# Reshaping a nanobody against a plant MIF4G domain-containing protein

Our target was a MIF4G domain-containing protein from rosids, and the sequence used may cover just one domain of it.

Target sequence: MSRLAEEKYNRLTSHLIRSCVTPDILKRVTTLIVEKAVLEPTSCPMYAQLCYDIHNKLPKLPPKTMVSGEITFKKVLLNTMQKVFEGTYELSEEIRKMNAPDQKEERIDKERLLKLRNLGNLRFVGELFLKQMIPEKIVHHIVQELLGADKKMCPPDDDLEALSLSQDYRQQA

Starting nanobody: EVQLVESGGGVVQPGGSLRLSCVASRIRFRSFQLAWYRQTPGNQRDWLATIYLVGDKEYADSVKGRFTVSRDNAKNTVYLQMNSLRPEDTALYYCRDEPHDYWGQGTLVTVSS

A model of the two together, with the target as the first chain:
Amino acid sequence: MSRLAEEKYNRLTSHLIRSCVTPDILKRVTTLIVEKAVLEPTSCPMYAQLCYDIHNKLPKLPPKTMVSGEITFKKVLLNTMQKVFEGTYELSEEIRKMNAPDQKEERIDKERLLKLRNLGNLRFVGELFLKQMIPEKIVHHIVQELLGADKKMCPPDDDLEALSLSQDYRQQA
Amino acid sequence: EVQLVESGGGVVQPGGSLRLSCVASRIRFRSFQLAWYRQTPGNQRDWLATIYLVGDKEYADSVKGRFTVSRDNAKNTVYLQMNSLRPEDTALYYCRDEPHDYWGQGTLVTVSS
Repeated sequence: MSRLAEEKYNRLTSHLIRSCVTPDILKRVTTLIVEKAVLEPTSCPMYAQLCYDIHNKLPKLPPKTMVSGEITFKKVLLNTMQKVFEGTYELSEEIRKMNAPDQKEERIDKERLLKLRNLGNLRFVGELFLKQMIPEKIVHHIVQELLGADKKMCPPDDDLEALSLSQDYRQQA
Repeated sequence: EVQLVESGGGVVQPGGSLRLSCVASRIRFRSFQLAWYRQTPGNQRDWLATIYLVGDKEYADSVKGRFTVSRDNAKNTVYLQMNSLRPEDTALYYCRDEPHDYWGQGTLVTVSS
């Protein structure tokens, strides 16, 4: 049993919490966490645990003014995740327009990137669901958007892997 | 670009009710978070209520129990049902798409005898 790995994790978490003193810093930190969780499959469970711990340990940030409600990590996380999904859809739209013969290799590269991002997005959502950070209804909606939006534009291999990953997380729930 | 249009404002007596609507157009994805705010002259906008894509809701203490937010995803519309209105509820009411930071132009609610 490695107490050293746990101690390093706890120091990271404490540092991030102390650093998130303003809404702007919280947004930047959350964006970094989501981007790494999506791009680093083996680290995705750790980033989901980090989100859970920040959610439970970060005090509510005061609004800059009376103009907004309390700013919480969960609100920022959900908004950030929507932006990530929109960016993945933008990539799929770009690929759909790449029909010239001289774009074949570029298209193949971008299709692989799209697959990586779609699976990473779904994996991160699944990990957050397992930590009860998001309710099942949100998971269902995100799965439908990823599979439905990409079904017309993505290779069948992406759909099969996304479906299998979704089924795995539903079984674990 | 997303466009938000509020409607349903007007003049009402104290104790009355109004239902505001906010219609989103030119959207590619439904917002995960839509919110209502209000503003009086010379003051900053105050948050009132938030509704999430799957129907979860949050309210400011000042309106809890009197205001109800709802959404119709098929119509891309969010509603604010305002009951038991008071003169201090007089304000310009805005909806906001929280992830994209889009605001509508507002609809005026006046509560006076």

The site was mostly helical, taking in target residues from Lys74 to Glu90 and from Lys137 to Ile142, along with a loop around Ser68. The nanobody began with its CDRs on the helices and its framework against that loop. Numbering runs sequentially along each chain and follows no antibody scheme.

All structures and binding effects here were computed, and none was tested experimentally. Each variant was made by substituting binder residues in the best design so far.

## 1. Asp101 to Glu

We began in CDR3, where Asp101 had no lasting contact with the target. Computationally, the binder carrying Glu bound comparably to the starting design, which stayed in place. The longer side chain formed a salt bridge with target Lys27, but such pairs may barely repay the cost of shedding water.

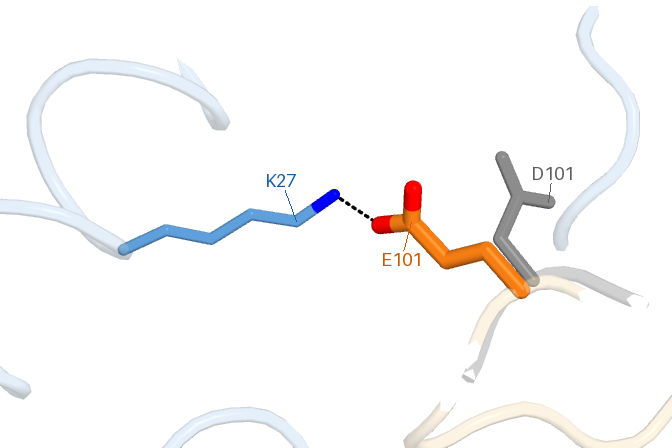
Binder Asp101 to Glu beside target Lys27, with the old side chain gray, the new one orange and the target blue. In every panel, a dashed line is a polar contact in that particular model; a bond that most other predictions lack is treated as absent in the text.

## 2. Gln33 to Ile and Leu34 to Met

In CDR1, Gln33 hydrogen-bonded to target Asn79, while Leu34 made no consistent contact. Introduced together, the substitutions produced a large gain in predicted binding, and both were carried forward.

Ile33 lay against target Lys75 and Leu78, and Met34 stayed out of the interface. Binder Phe32 also gained contact with target Leu78, and binder Tyr52 with target Lys75. Leucine and the hydrocarbon stem of lysine plausibly suited a nonpolar partner, although an indirect contribution from Met34 could not be excluded.

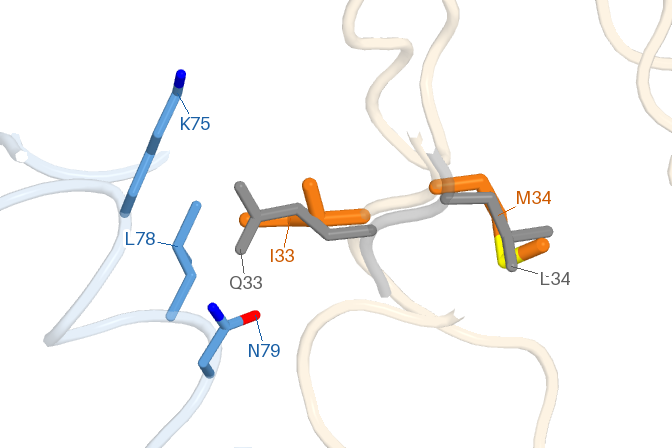
Binder Gln33 to Ile and Leu34 to Met, with target Lys75, Leu78 and Asn79.

## 3. Ser31 to Met

Ser31, also in CDR1, only grazed target Gln82. Of the best design so far and this variant, the better predicted binder was the existing design, by a wide margin. The variant could not be placed reliably on the target, so there were no contacts to interpret. Perhaps this part of the loop lacked room for a long side chain.

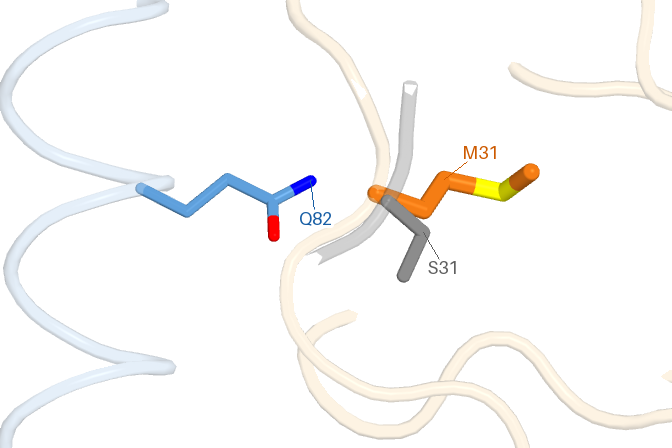
Binder Ser31 to Met, with target Gln82.

## 4. Phe32 to Trp

Phe32 of CDR1 sat among target Leu78, Gln82, Phe85 and Ile142, with a backbone hydrogen bond to Gln82. On this prediction, Trp would make binding stronger, and the variant became the best design so far.

Trp32 kept those contacts and added target Met81. Elsewhere, binder Thr50 met target Lys75, while binder Phe29 left target Glu145. The larger ring probably filled the mostly hydrophobic space between the helices more completely.

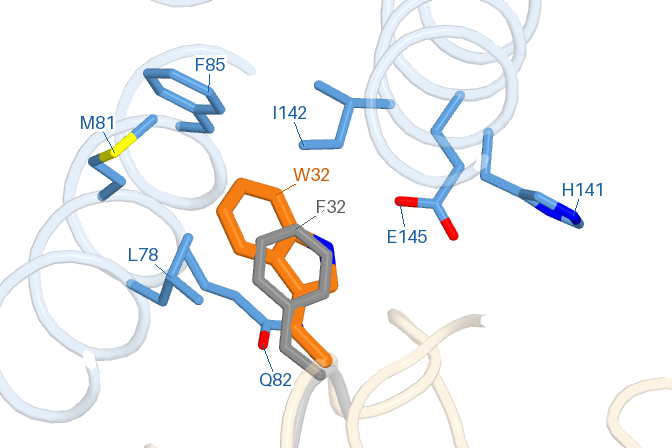
Binder Phe32 to Trp, with target residues including Leu78, Met81, Gln82, Phe85 and Ile142.

## 5. Phe29 to Gly and Pro99 to Ser

Phe29 in CDR1 rested on target Glu86 and Tyr89, and Pro99 in CDR3 on target Asn79 and Gln82. This variant was one to drop, since it was predicted to bind worse.

Ser99 hydrogen-bonded to both of proline's former partners, and binder Arg30 to target His141. But Gly29 merely brushed target Glu145, binder Arg28 lost its salt bridge to target Glu90, and binder Thr50 left target Lys75. The new hydrogen bonds apparently could not offset reduced packing and, possibly, two more flexible loops.

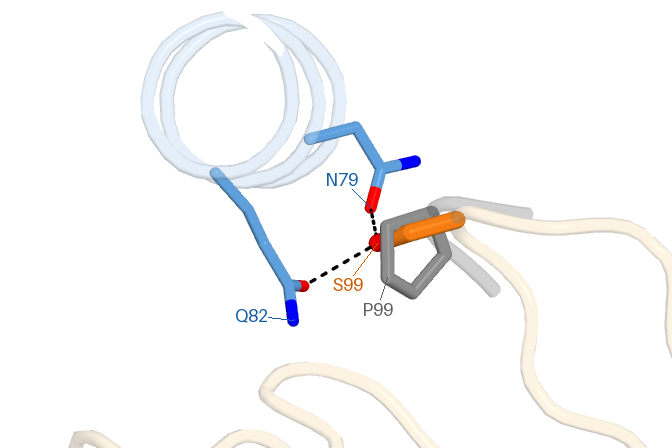
Binder Pro99 to Ser, with target Asn79 and Gln82.

## 6. Arg28 to Trp and Tyr52 to Gln

Arg28 in CDR1 touched target Tyr89 and paired with Glu90, while Tyr52 in CDR2 covered target Lys75 and Leu78. In the calculations, the variant bound less favorably than the best design so far.

Trp28 retained the tyrosine contact without the salt bridge, Gln52 scarcely reached target Leu78, and binder Thr50 came away from target Lys75. Replacing a broad ring with a polar amide at position 52 may have uncovered useful nonpolar surface, though either substitution could have contributed.

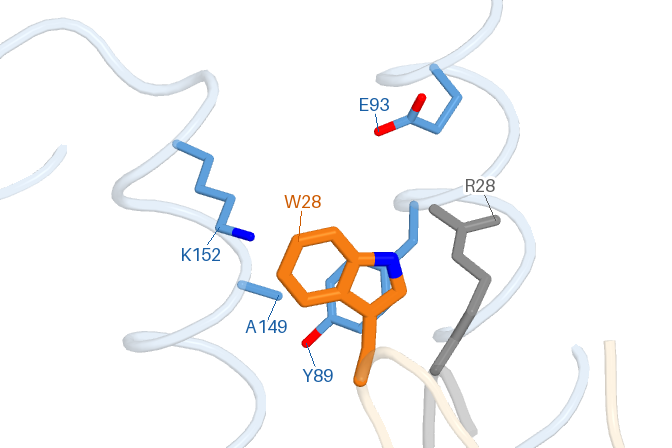
Binder Arg28 to Trp, with the old binder laid onto the new pose near target Tyr89, Glu93, Ala149 and Lys152.

## 7. Ser31 to Ala and Val54 to Gly

Ser31 lightly touched target Gln82, and Val54 in CDR2 leaned on target Lys137 and His141. Introduced into the best design so far, the pair produced a gain in computed binding, and both were kept.

Ala31 remained marginal to the interface, and Gly54 only skimmed target Lys137 and Ile138, so the contacts did not explain the gain. Glycine may have relieved crowding or eased the CDR2 turn, but it was not tested alone.

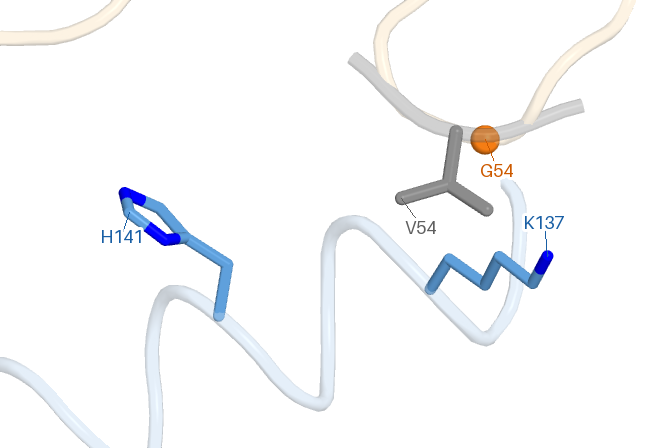
Binder Val54 to Gly, with target Lys137 and His141.

## 8. Arg28 to Lys

Arg28 formed a salt bridge with target Glu90. Between the best design so far and the Lys variant, neither was the better predicted binder, so Arg stayed. Lys28 preserved the bridge and touched target Tyr89, as one might expect from exchanging two long, positive side chains.

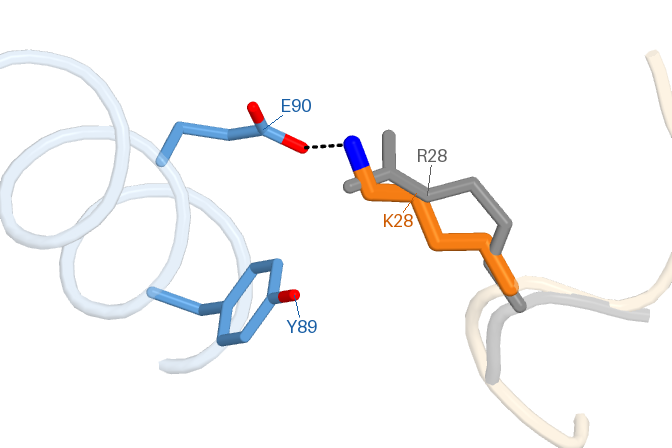
Binder Arg28 to Lys, with target Tyr89 and Glu90.

## 9. Phe29 to Leu and Glu98 to Asn

Phe29 lay against target Glu86 and Tyr89, while Glu98 in CDR3 just reached target Asn79. On this prediction, the substitutions would weaken binding, and they were set aside.

Leu29 contacted target Phe85, Glu86 and Glu145, and Asn98 stayed peripheral. Binder Arg28 traded target Glu90 for Tyr89, and binder Thr50 lost its hydrogen bond and packing with target Lys75. Branched leucine may have seated CDR1 differently from the flat ring, although removing the charge at position 98 could also have mattered.

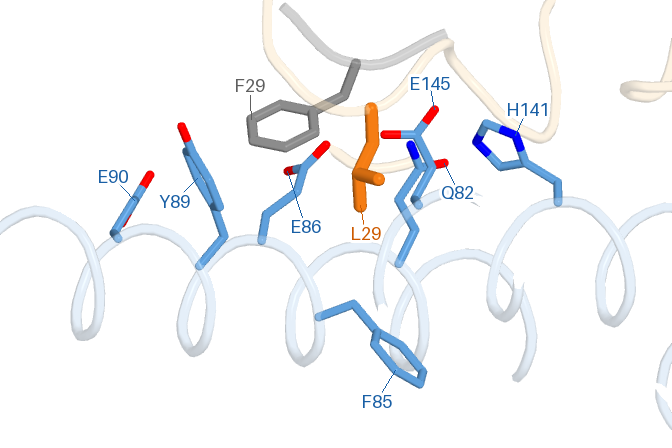
Binder Phe29 to Leu, with target residues including Phe85, Glu86, Tyr89 and Glu145.

## 10. Phe29 to Arg and Gly54 to Leu

Phe29 again started on target Glu86 and Tyr89, with Gly54 at the edge of target Lys137 and Ile138. The variant was discarded, as its modeled binding was far worse. No dependable pose emerged. Nearby target glutamates might seem inviting for arginine, but lost ring packing, added bulk at position 54, or both may have outweighed any attraction.

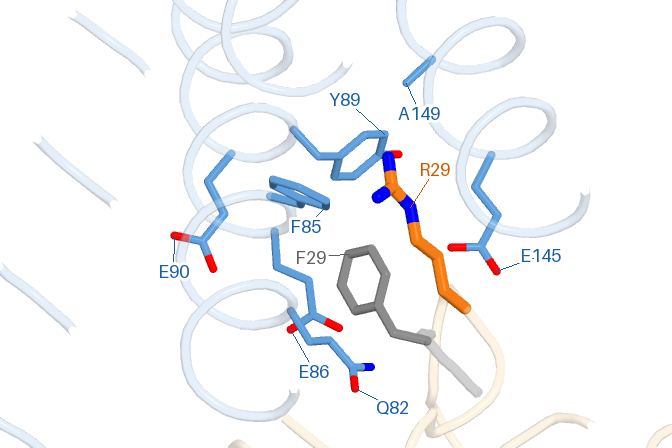
Binder Phe29 to Arg, with target residues including Glu86, Tyr89, Glu90 and Glu145.

## 11. Phe29 to Val and Pro99 to Gln

Phe29 contacted target Glu86 and Tyr89, and Pro99 sat against Asn79 and Gln82 along the same target stretch. Computationally, this variant bound much less favorably than the best design so far.

Val29 kept only the glutamate contact, while Gln99 retained both partners. Binder Arg28 reached target Tyr89 and binder Arg30 paired with target Glu145, but binder His100 lost its packing against target Glu86. Both variants lacking Pro99 had fared poorly, hinting that its rigidity supported CDR3, yet both had also changed Phe29.

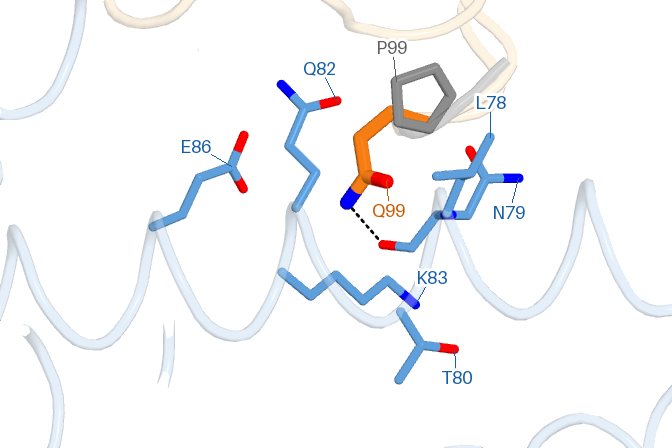
Binder Pro99 to Gln, with target residues including Asn79, Gln82 and Glu86.

## 12. Ala31 to Val and Gly54 to Pro

Both residues made only glancing contacts, Ala31 with target Gln82 and Gly54 with target Lys137 and Ile138. Together, the substitutions produced a large loss in predicted binding.

Pro54 pressed more closely on its two neighbors, and Val31 gained nothing. Meanwhile, binder Arg30 lost its backbone hydrogen bond to target Gln82, and target Lys75 lost packing from binder Ile33 and a hydrogen bond from binder Thr50. Added bulk or backbone restriction probably displaced the loops.

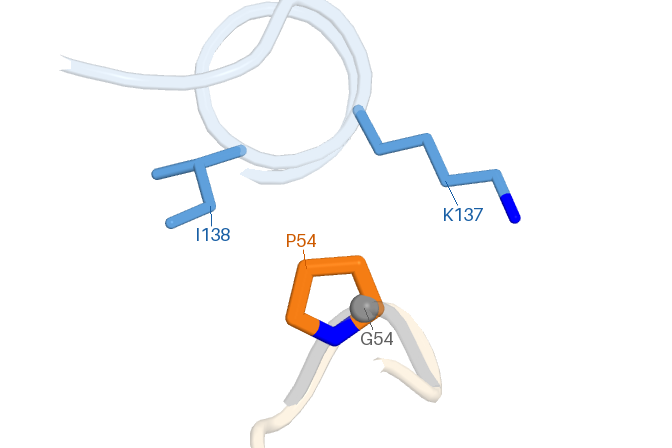
Binder Gly54 to Pro, with the old binder laid onto the new pose beside target Lys137 and Ile138.

## 13. Ala31 to Ser and Asp56 to Glu

Ala31 grazed target Gln82, and Asp56 in CDR2 hardly touched target Pro135. Of this variant and the best design so far, neither was predicted to bind better, so nothing was adopted.

Ser31 sat much as alanine had. Glu56 formed a salt bridge with target Lys74, and binder Arg30 with target Glu145, while binder Arg28 lost its bridge to target Glu90. Position 31 seemed to accept either small residue, and the rearranged charge pairs brought no evident benefit.

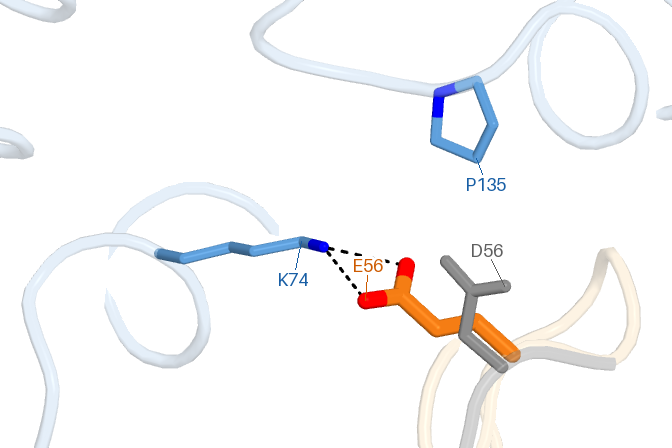
Binder Asp56 to Glu, with target Lys74 and Pro135.

## 14. Arg28 to Gly and Phe29 to Met

Arg28 paired with target Glu90, next to Phe29 on target Glu86 and Tyr89. On this prediction, the substitutions would leave binding about the same, and neither was kept.

Gly28 lost contact, Met29 held target Glu86, and binder Arg30 paired with target Glu145. Hydrogen bonds disappeared from binder Arg45 and Asp46 to target Ser68, and from binder Thr50 to target Lys75. Thus neither Arg28 nor the ring of Phe29 appeared essential. Flexible, nonpolar methionine and the new salt bridge may have compensated.

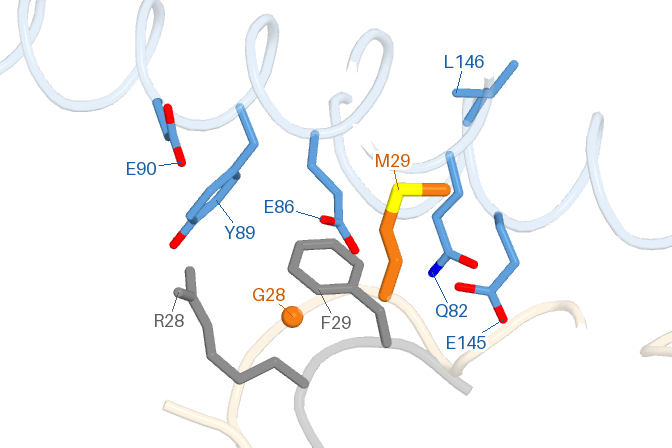
Binder Arg28 to Gly and Phe29 to Met, with target residues including Glu86, Tyr89, Glu90 and Glu145.

## 15. Thr50 to Tyr and Leu53 to Met

In CDR2, Thr50 lay against target Lys75 and hydrogen-bonded to it, while Leu53 touched target Ile138 and His141. The predicted verdict was no gain, no loss, and the design stayed unchanged. Tyr50 kept the packing without the hydrogen bond, and Met53 contacted target His141 and Ile142. One set of largely nonpolar contacts seemingly stood in for another.

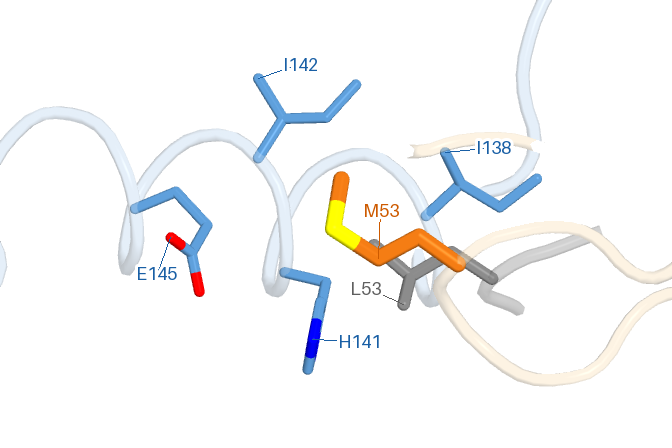
Binder Leu53 to Met, with target Ile138, His141, Ile142 and Glu145.

## 16. Asp56 to Ser

Asp56 had only a faint contact with target Pro135. Computationally, the Ser variant bound comparably to the best design so far and was not retained. Ser56 made no persistent contact, suggesting that the negative charge here had contributed little.

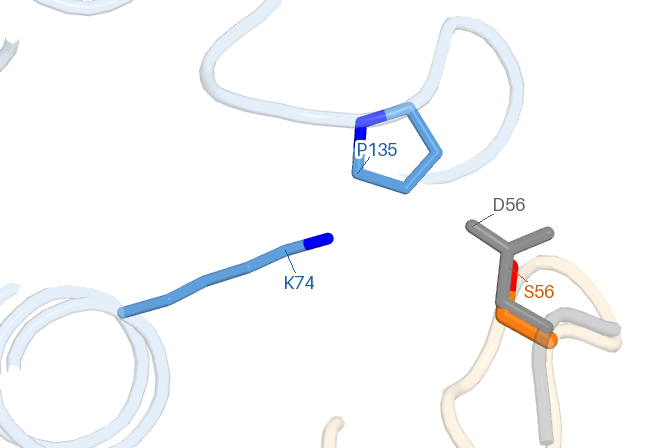
Binder Asp56 to Ser, with target Lys74 and Pro135.

## 17. Arg28 to Leu and Tyr52 to Arg

Arg28 bridged to target Glu90, and Tyr52 spread across target Lys74, Lys75 and Leu78. Introduced into the best design so far, the pair produced a large loss in expected binding. The variant had no reliable placement, so any explanation was tentative. Since Arg28 had been replaceable before, the likelier problem was putting positive Arg52 beside two target lysines.

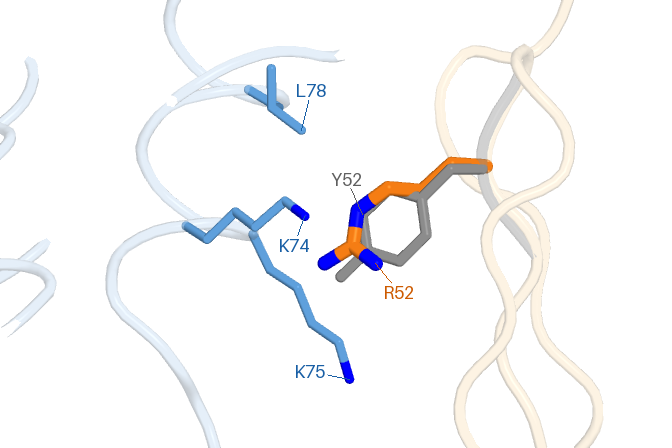
Binder Tyr52 to Arg, with the variant laid onto the earlier design's pose beside target Lys74, Lys75 and Leu78.

## What this target wanted from a binder

The best design overall was variant 7, predicted to bind far better than the start, with a confidently modeled interface. It carried Ser31 to Ala, Phe32 to Trp, Gln33 to Ile, Leu34 to Met and Val54 to Gly.

Final nanobody: EVQLVESGGGVVQPGGSLRLSCVASRIRFRAWIMAWYRQTPGNQRDWLATIYLGGDKEYADSVKGRFTVSRDNAKNTVYLQMNSLRPEDTALYYCRDEPHDYWGQGTLVTVSS

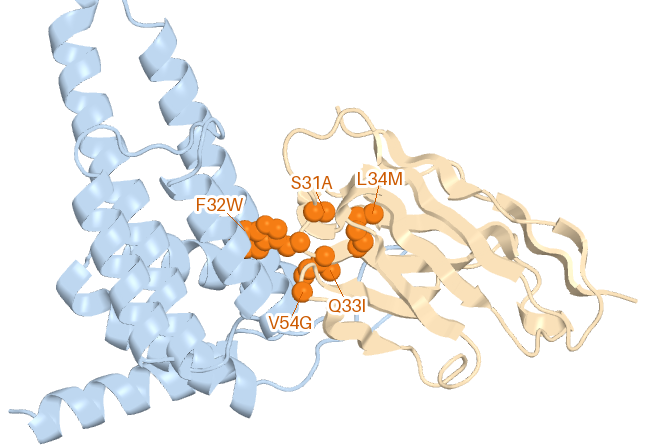
The final complex, with the target pale blue, the binder pale orange and side chains that differ from the start as orange spheres.

The predictions favored a hydrophobic center. A large aromatic at binder position 32 lay among target Leu78, Met81, Phe85, Ile138 and Ile142. Beside it, the binder's nonpolar Ile33, introduced together with Met34, and aromatic Tyr52 covered target Lys75 and Leu78, while binder Leu53 met target Ile138 and His141.

Polar contacts surrounded that center. Target Gln82 bonded to the CDR1 backbone, target Lys75 to binder Thr50 and Glu58, target Glu86 to binder His100, and the target's Ser68 loop to the framework. Most of these were never tested directly, and new salt bridges at the rim brought no clear predicted gain.

The predictions also favored small binder residues, Ala or Ser at 31 and Gly at 54, along with Pro at 99 and Phe, or possibly Met, at 29. With the caution that most substitutions came in pairs, they argued against bulk at 31 or 54, against Gly, Val, Leu or Arg at 29, and against trading the ring of Tyr52 for an amide or a positive charge.